# Designing a nanobody against CopZ

The target is CopZ, a small bacterial chaperone that carries copper. The site spans two helices and their neighboring loops, combining a cysteine pair, exposed lysines and an acidic stretch near the C-terminus.

Target sequence: MAVATIEVQGMTCQGCVKSVTKALQAVDGVTSTDVSLEKNQATVTYEEGKTTVSDLKLAIEDAGYDVA

Starting nanobody sequence: QVQLVESGGGLVQAGGSLRLSCAASGFKRKKVNIYWYRQAPGKEREWVAAIFSFLGLTEYADSVKGRFTISRDNAKNTVYLQMNSLKPEDTAVYYCYVYRSEDYWGQGTQVTVSA

Predicted structure:
Amino acid sequence: MAVATIEVQGMTCQGCVKSVTKALQAVDGVTSTDVSLEKNQATVTYEEGKTTVSDLKLAIEDAGYDVA
Amino acid sequence: QVQLVESGGGLVQAGGSLRLSCAASGFKRKKVNIYWYRQAPGKEREWVAAIFSFLGLTEYADSVKGRFTISRDNAKNTVYLQMNSLKPEDTAVYYCYVYRSEDYWGQGTQVTVSA
């Protein structure tokens, strides 16, 4: 298990947290997510053998947000 | 160039309906989340509704739930806001908004609901 903290730009309302959460949860190997609107961050716990930080960032981009 | 163009505003009596349109063009990335905001005279701009590219999720401010419906026509790159059971307190300029690398706001469309 590993933990990544990803900066997410473009979260402007409470629905954004839900959208990012569901996009990350759809990635195989993600076990938990904590998306903070206040911090502009997603903290993701994942299985290193199933996915990577790059895959998580791509999932967020594909959901319509920018990652730093 | 990025453009957001709102249309469909007007004058309507309380209890009536209007459908607003937001035509979005010029985005390099087609996956954008689209938001409706509104601003009444003397008040701060407030969020009304959102439609998300992921799974077509929708969200609404509590003040409009059950009355407003947001939808998207991907073939036309257009988002609609169907406003039913309008109240005088819904009177505002309605703005379409996108964030992708920077903020994009439309010019706004006036909605006026008379008693």

Numbering runs sequentially along each chain and follows no antibody scheme. Residues belong to the binder unless marked as the target's. All structures and binding effects are computed predictions, and experiments might show otherwise. Each variant is built on the best design so far, called the baseline, and compared with it.

Variant 1 is F54→L + Y97→D + Y99→S + R100→I. F54 rests against target K22, A23 and A63, the tyrosines cover target Q9, G10 and T12, and R100 forms salt bridges with target E61 and D66. With these mutations, the binder is predicted to fall far short of the baseline. No reliable pose emerges, plausibly because aromatic packing and charge pairing are removed together.

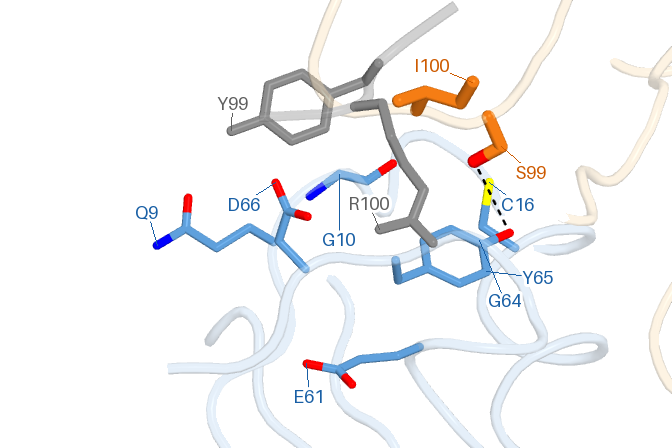
R100→I and Y99→S near target Q9, G10, E61 and D66, with old side chains gray, new ones orange and target residues blue. In every panel, a dashed line is a polar contact in that particular model; the text follows the consensus of the predictions, so the two can differ.

Variant 2 is R29→K + A50→S + S53→K + Y99→F. R29 pairs with target E61 and D66, A50 grazes target C13, S53 hydrogen-bonds to the backbone of target A63, and Y99 lies on target Q9 and G10. The combination makes predicted binding weaker. The binder's placement is uncertain, though lysine may be too long for position 53, or the tyrosine hydroxyl may matter.

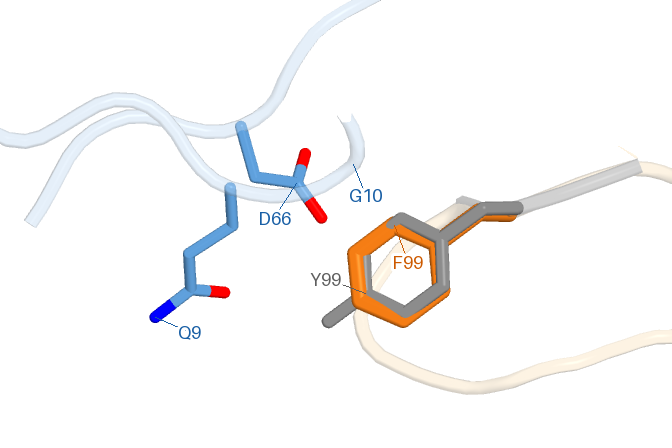
Y99→F beside target Q9, G10 and D66.

Variant 3, S53→V + Y99→S, changes the serine bonded to target A63 and the ring against target Q9 and G10. Set against the baseline, it is predicted to be worse. Its contacts cannot be assigned with confidence. One likely cost is that serine at 99 cannot cover the target loop as a ring does.

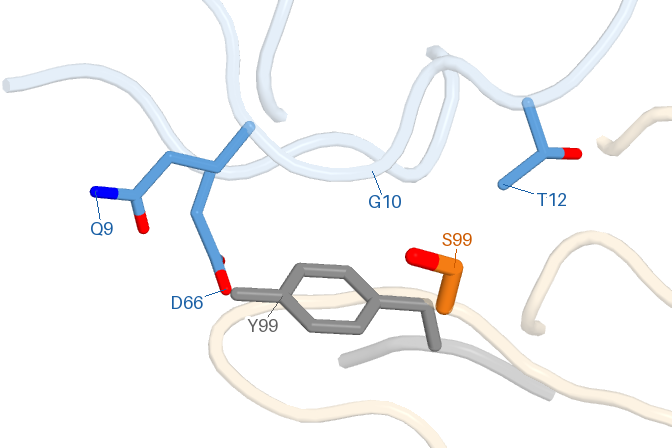
Y99→S with target Q9, G10, T12 and D66.

Variant 4, K31→Y + N33→I, alters CDR1, the first binding loop. K31 leans on target D62, while N33 hydrogen-bonds to target Y65 and the backbone of target A63. The variant's predicted affinity drops sharply, and it finds no dependable pose. Isoleucine's side chain cannot hydrogen-bond, so it may leave those polar partners unsatisfied.

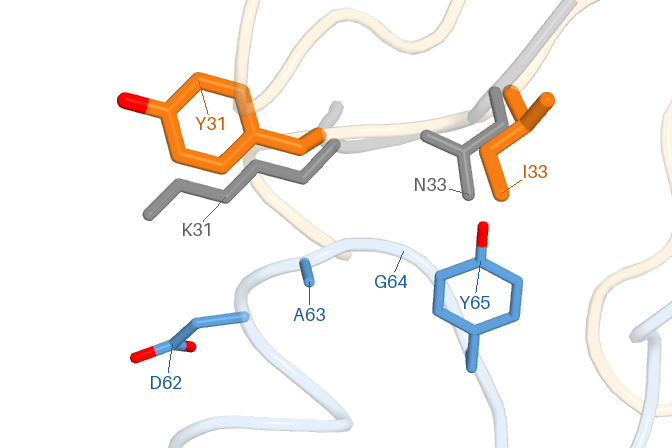
N33→I and K31→Y near target D62, A63 and Y65.

Variant 5 is N33→Q + Y35→D + F52→W + S101→G. N33 bonds to target A63 and Y65, Y35 meets target C13 and C16, F52 covers target G15, C16 and S19, and the S101 backbone bonds to target D66. As long as it carries this set, the binder is expected to trail the baseline widely. No clear pose results, perhaps because reshaping several neighboring side chains spoils their fit to the helix.

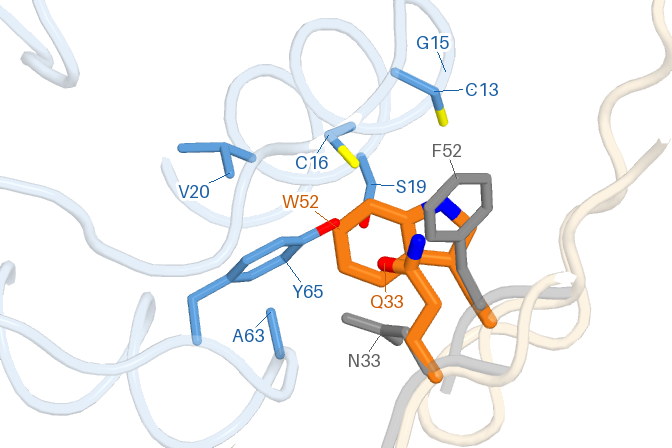
F52→W and N33→Q, laid onto the baseline pose, near target G15, C16, S19 and Y65.

Variant 6 is Y35→V + E59→L. Y35 contacts the target's cysteines, and E59 lies against target G15 while forming a salt bridge with target K18. The pair makes modelled binding much weaker. The new geometry is unresolved, but leucine cannot pair with lysine, and valine probably falls short of the cysteines.

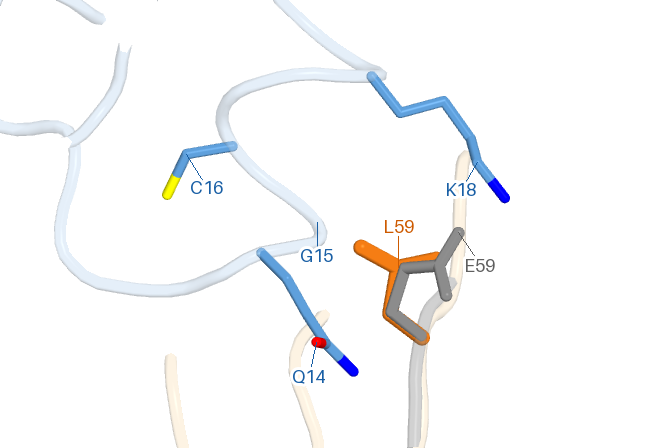
E59→L, overlaid on the baseline pose, beside target G15 and K18.

Variant 7 is V32→Y + Y35→H + L55→D + L57→S. V32 and L55 have no lasting target contact, Y35 sits against the cysteines, and L57 rests on target K22. Relative to the baseline, the prediction is better, and all four mutations carry forward. D55 now forms a salt bridge with target K22, which S57 only brushes. Y32 grazes target G64, H35 lightly touches target T12 and the cysteines, and R100 loses its bond to the backbone of target Y65. Offering the lysine an acid and a polar neighbor in place of leucines may explain the gain, although no mutation is tested alone.

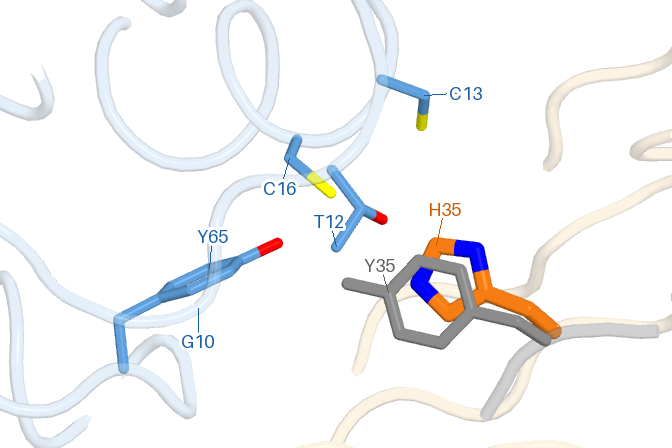
Y35→H beside target T12, C13 and C16.

Variant 8 is R29→S + S53→V. In this baseline R29 pairs with target E61, and S53 bonds to the backbone of target A63. The variant's predicted affinity rises greatly, making it the new baseline. V53 packs against target A63, while S29 makes no persistent contact. Y99 gains packing and a hydrogen bond with target D66, and R100 recovers its bond to the backbone of target Y65. However, R100 loses its salt bridge to target E61, and N33 its packing on target Y65. Valine plausibly suits the small nonpolar alanine. S53→V also appears in variant 3, so its companion mutations or the background evidently matter.

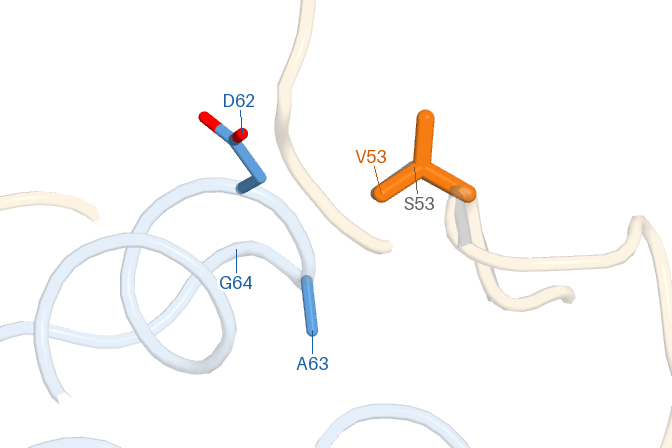
S53→V next to target D62, A63 and G64.

Variant 9, Y97→A + E102→G, alters CDR3, where Y97 now only skims target T12 and E102 has no stable target contact. With both included, the binder is predicted to outbind the baseline, and it takes over that role. Neither new residue steadily engages the target. Y99 now packs against target T12, giving up target Q9 and its hydrogen bond to target D66, and R100 gains packing on target Y65. The benefit may be indirect, with smaller side chains letting the loop settle differently.

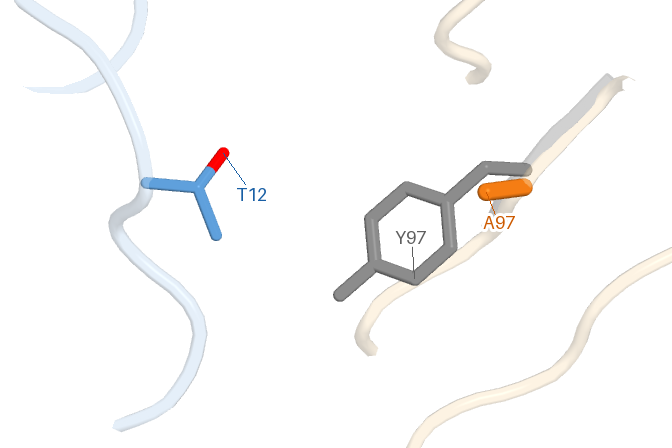
Y97→A beside target T12.

Variant 10 is K31→N + F52→A + E59→R + Y99→N. K31 touches target D62, F52 covers target G15, C16 and S19, E59 pairs with target K18, and Y99 lies on target G10 and T12. These mutations make computed binding far weaker, with no trustworthy pose. Losing the rings and placing arginine opposite a lysine are both plausible causes.

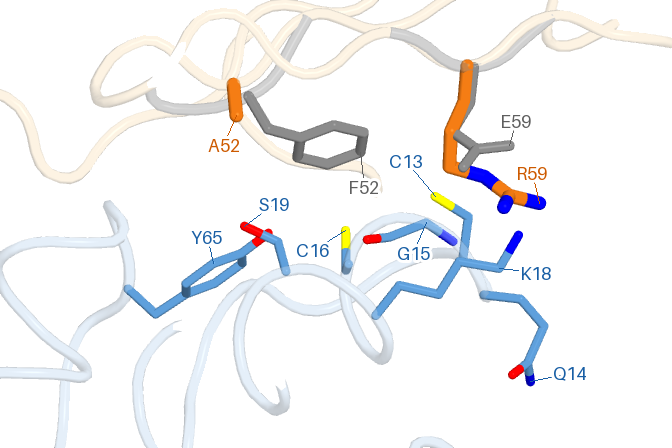
E59→R and F52→A, placed on the baseline pose, near target G15, C16, K18 and S19.

Variant 11, F52→I + Y99→L, exchanges the rings on the target's G15 to S19 stretch and G10 to T12 loop for branched side chains. Against the baseline, it is predicted to be far worse. I52 retains only target G15, and L99 only target T12. K31 loses its packing on target D62, while N33's bond and V53's packing to target A63 disappear. New contacts from F54, E59 and R100 to target S19, C13 and Y65, respectively, do not compensate. Hydrophobicity alone seems insufficient at one or both positions.

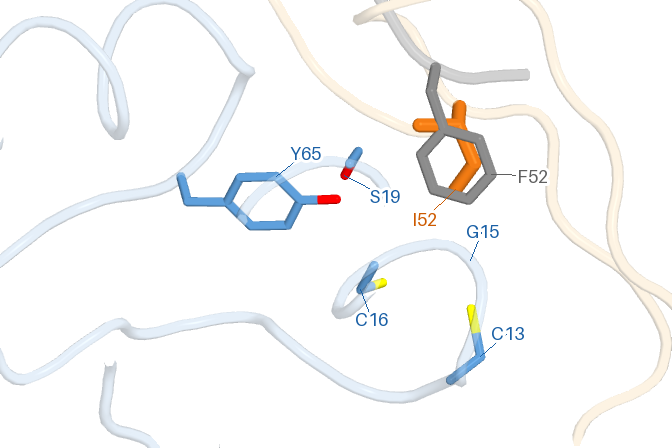
F52→I with target G15, C16 and S19.

Variant 12 is Y32→F + F52→Y + V53→I + D55→F. Y32 brushes target G64, F52 sits over target G15, C16 and S19, V53 meets target A63, and D55 pairs with target K22. The variant's modelled affinity falls steeply, and its pose is uncertain. Position 55 loses its charge, and the added bulk at 52 and 53 may crowd the helices.

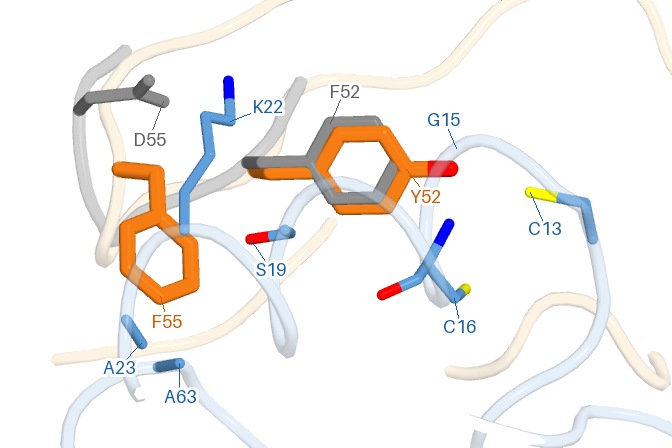
F52→Y and D55→F, superimposed on the baseline pose, near target C16, S19 and K22.

Variant 13, F52→A + E59→W, replaces the ring over target G15, C16 and S19 and the acid paired with target K18. While both are present, the binder is expected to underperform the baseline by a wide margin. No convincing pose appears, suggesting that a ring at 59 cannot make up for the lost ring and salt bridge.

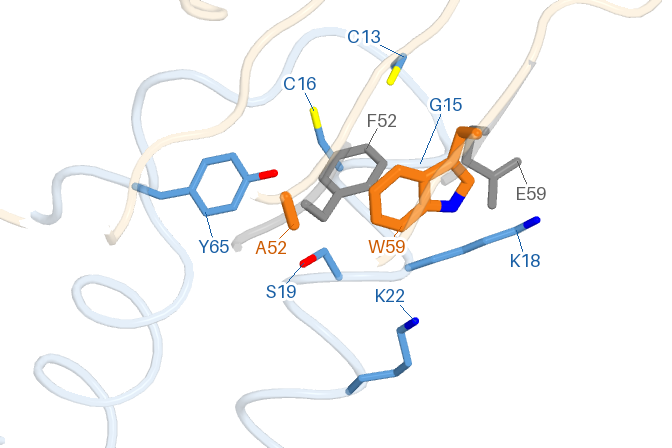
F52→A and E59→W, laid onto the baseline pose, beside target G15, C16, K18 and S19.

Variant 14 is N33→D + Y99→N. N33 bonds to target A63 and Y65, and Y99 covers target G10 and T12. The pair makes predicted binding much weaker and leaves the contacts undefined. Aspartate resembles asparagine in shape but cannot donate a hydrogen bond to a backbone carbonyl, which may compound the loss of the ring.

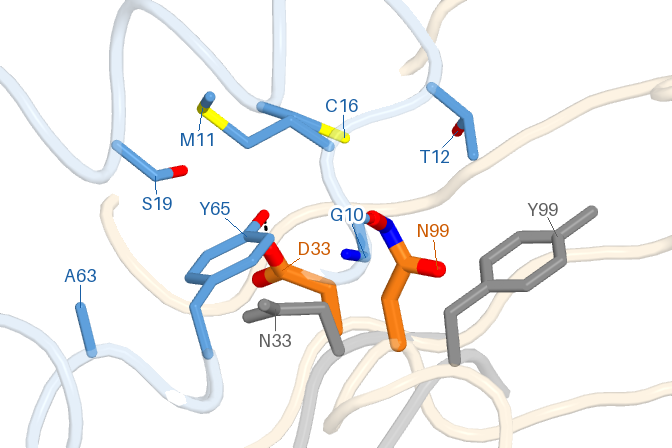
Y99→N and N33→D near target G10, T12, A63 and Y65.

Variant 15, V53→L + D55→V, changes the CDR2 residues that meet target A63 and K22, respectively. Compared with the baseline, the computed result is far worse, with no settled pose. Valine cannot keep the salt bridge, and leucine may be too long for the space beside the alanine.

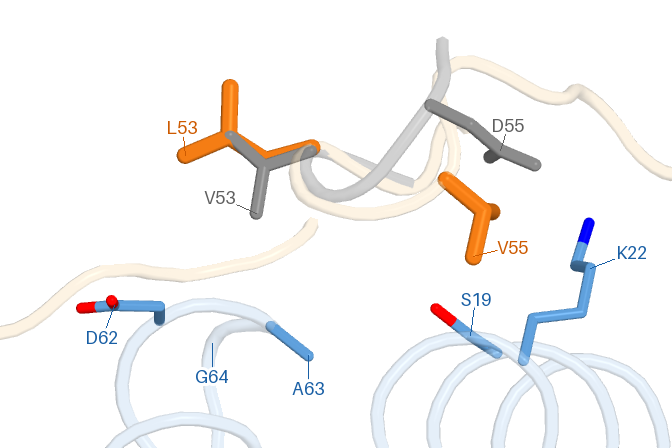
D55→V and V53→L, overlaid on the baseline pose, near target K22 and A63.

Variant 16 is N33→Y + F52→L + F54→N + Y99→Q. N33 bonds to target A63 and Y65, F52 and F54 line the target helix from G15 to A23, and F54 also meets target A63. Y99 rests on target G10 and T12. The variant's expected affinity decreases greatly, and it cannot be placed reliably. Replacing the rings probably strips away packing, while tyrosine may overfill position 33.

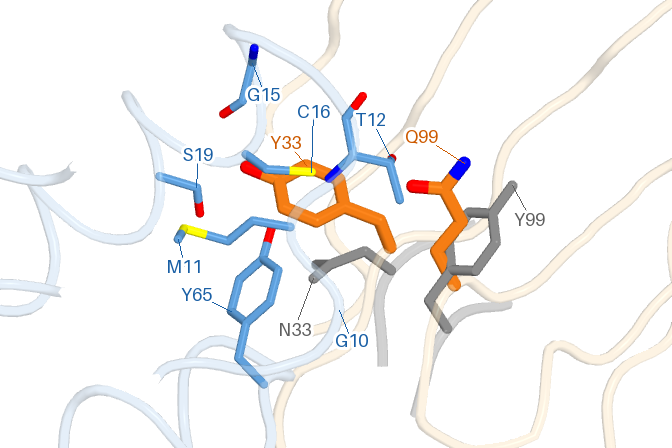
Y99→Q and N33→Y, placed on the baseline pose, with target G10, T12, C16 and Y65.

Variant 17 is D55→Q + R100→D. D55 pairs with target K22. R100 pairs with target D66, bonds to the backbone of target E61 and lies along target G64 and Y65. With these mutations in place, the binder is predicted to lag far behind the baseline. Its pose is unreliable, but aspartate at 100 would probably be repelled by the acidic stretch, and glutamine offers the lysine no countercharge.

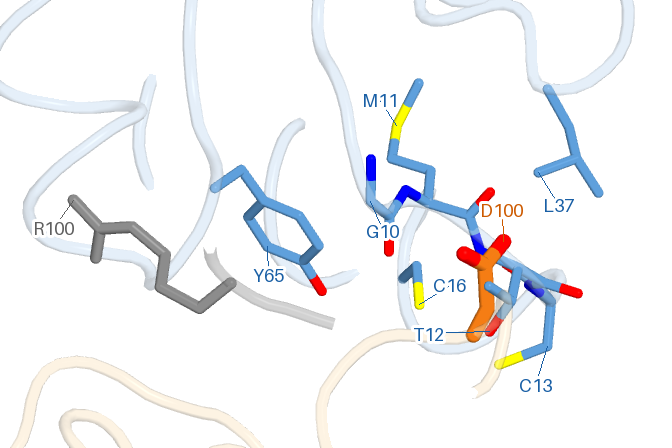
R100→D, superimposed on the baseline pose, with target G10, T12, C16 and Y65.

Variant 18 is K31→R + S57→T. K31 rests on target D62, and S57 in this baseline hydrogen-bonds to target K22. The pair leaves predicted binding about the same, so the baseline stands. R31 keeps the packing and adds a bond to the backbone of target D62, while T57 preserves the bond to target K22. Conserved chemistry probably explains the tolerance, though the contacts do not show why the extra bond brings no gain.

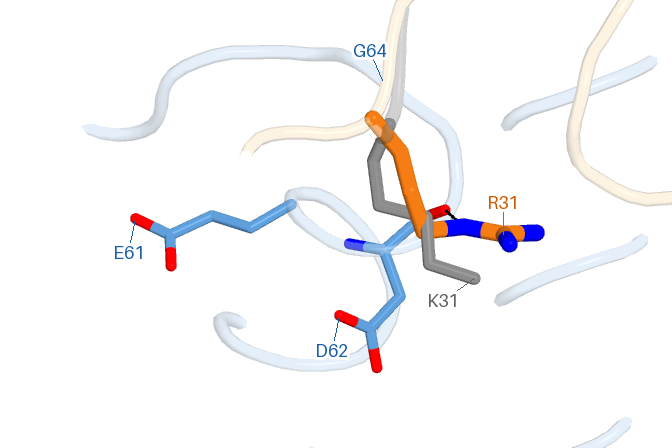
K31→R beside target E61, D62 and G64.

Variant 19, K31→N + H35→N, changes the lysine against target D62 and the histidine that grazes target T12, C13 and C16. Judged against the baseline, it is predicted to be far worse, and no firm pose emerges. A long, positive side chain may matter near the acidic stretch, but these modest contacts do not explain so large a loss.

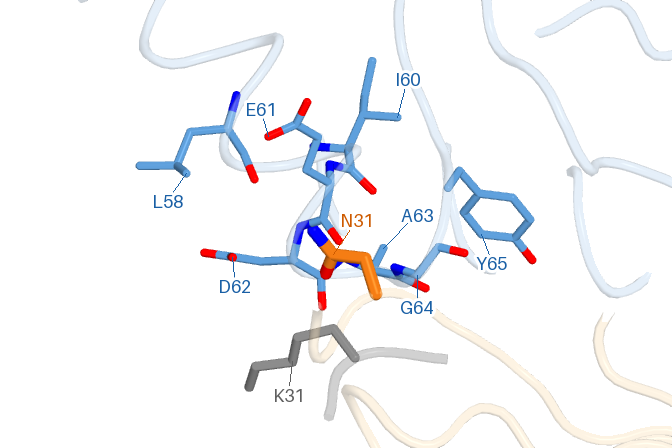
K31→N, laid onto the baseline pose, near target E61, D62 and A63.

The best design is variant 9, which carries R29→S + V32→Y + Y35→H + S53→V + L55→D + L57→S + Y97→A + E102→G. It is predicted to bind far better than the starting nanobody, and its interface is modelled with confidence.

Final sequence: QVQLVESGGGLVQAGGSLRLSCAASGFKSKKYNIHWYRQAPGKEREWVAAIFVFDGSTEYADSVKGRFTISRDNAKNTVYLQMNSLKPEDTAVYYCAVYRSGDYWGQGTQVTVSA

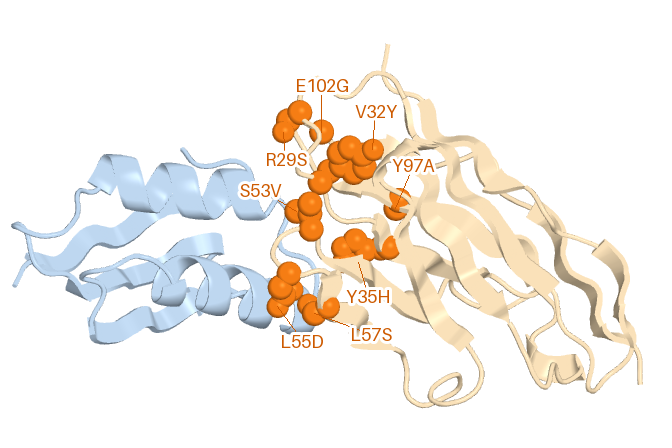
The final complex, with the target pale blue, the binder pale orange and side chains that differ from the start as orange spheres.

Because every variant combines mutations, the preferences of single positions are inferences. The predictions favor aromatic packing: F52 over target G15, C16 and S19, F54 against target K22, A23 and A63, and Y99 on target G10 and T12. They also favor a compact valine at 53 against target A63, and the short amide of N33 bonding to target A63 and Y65.

Around this core, the predictions favor complementary charge. E59 and D55 pair with target K18 and K22, supported by a small hydroxyl side chain at 57. The target's acidic stretch takes lysine or arginine at 31 and arginine at 100, with S101 bonding to target D66. Positions 29, 97 and 102 can be small. The modelled results argue against replacing the rings at 52, 54 and 99, altering N33, going larger than valine at 53, giving up a ring at 35, or removing or reversing the charges at 31, 55, 59 and 100.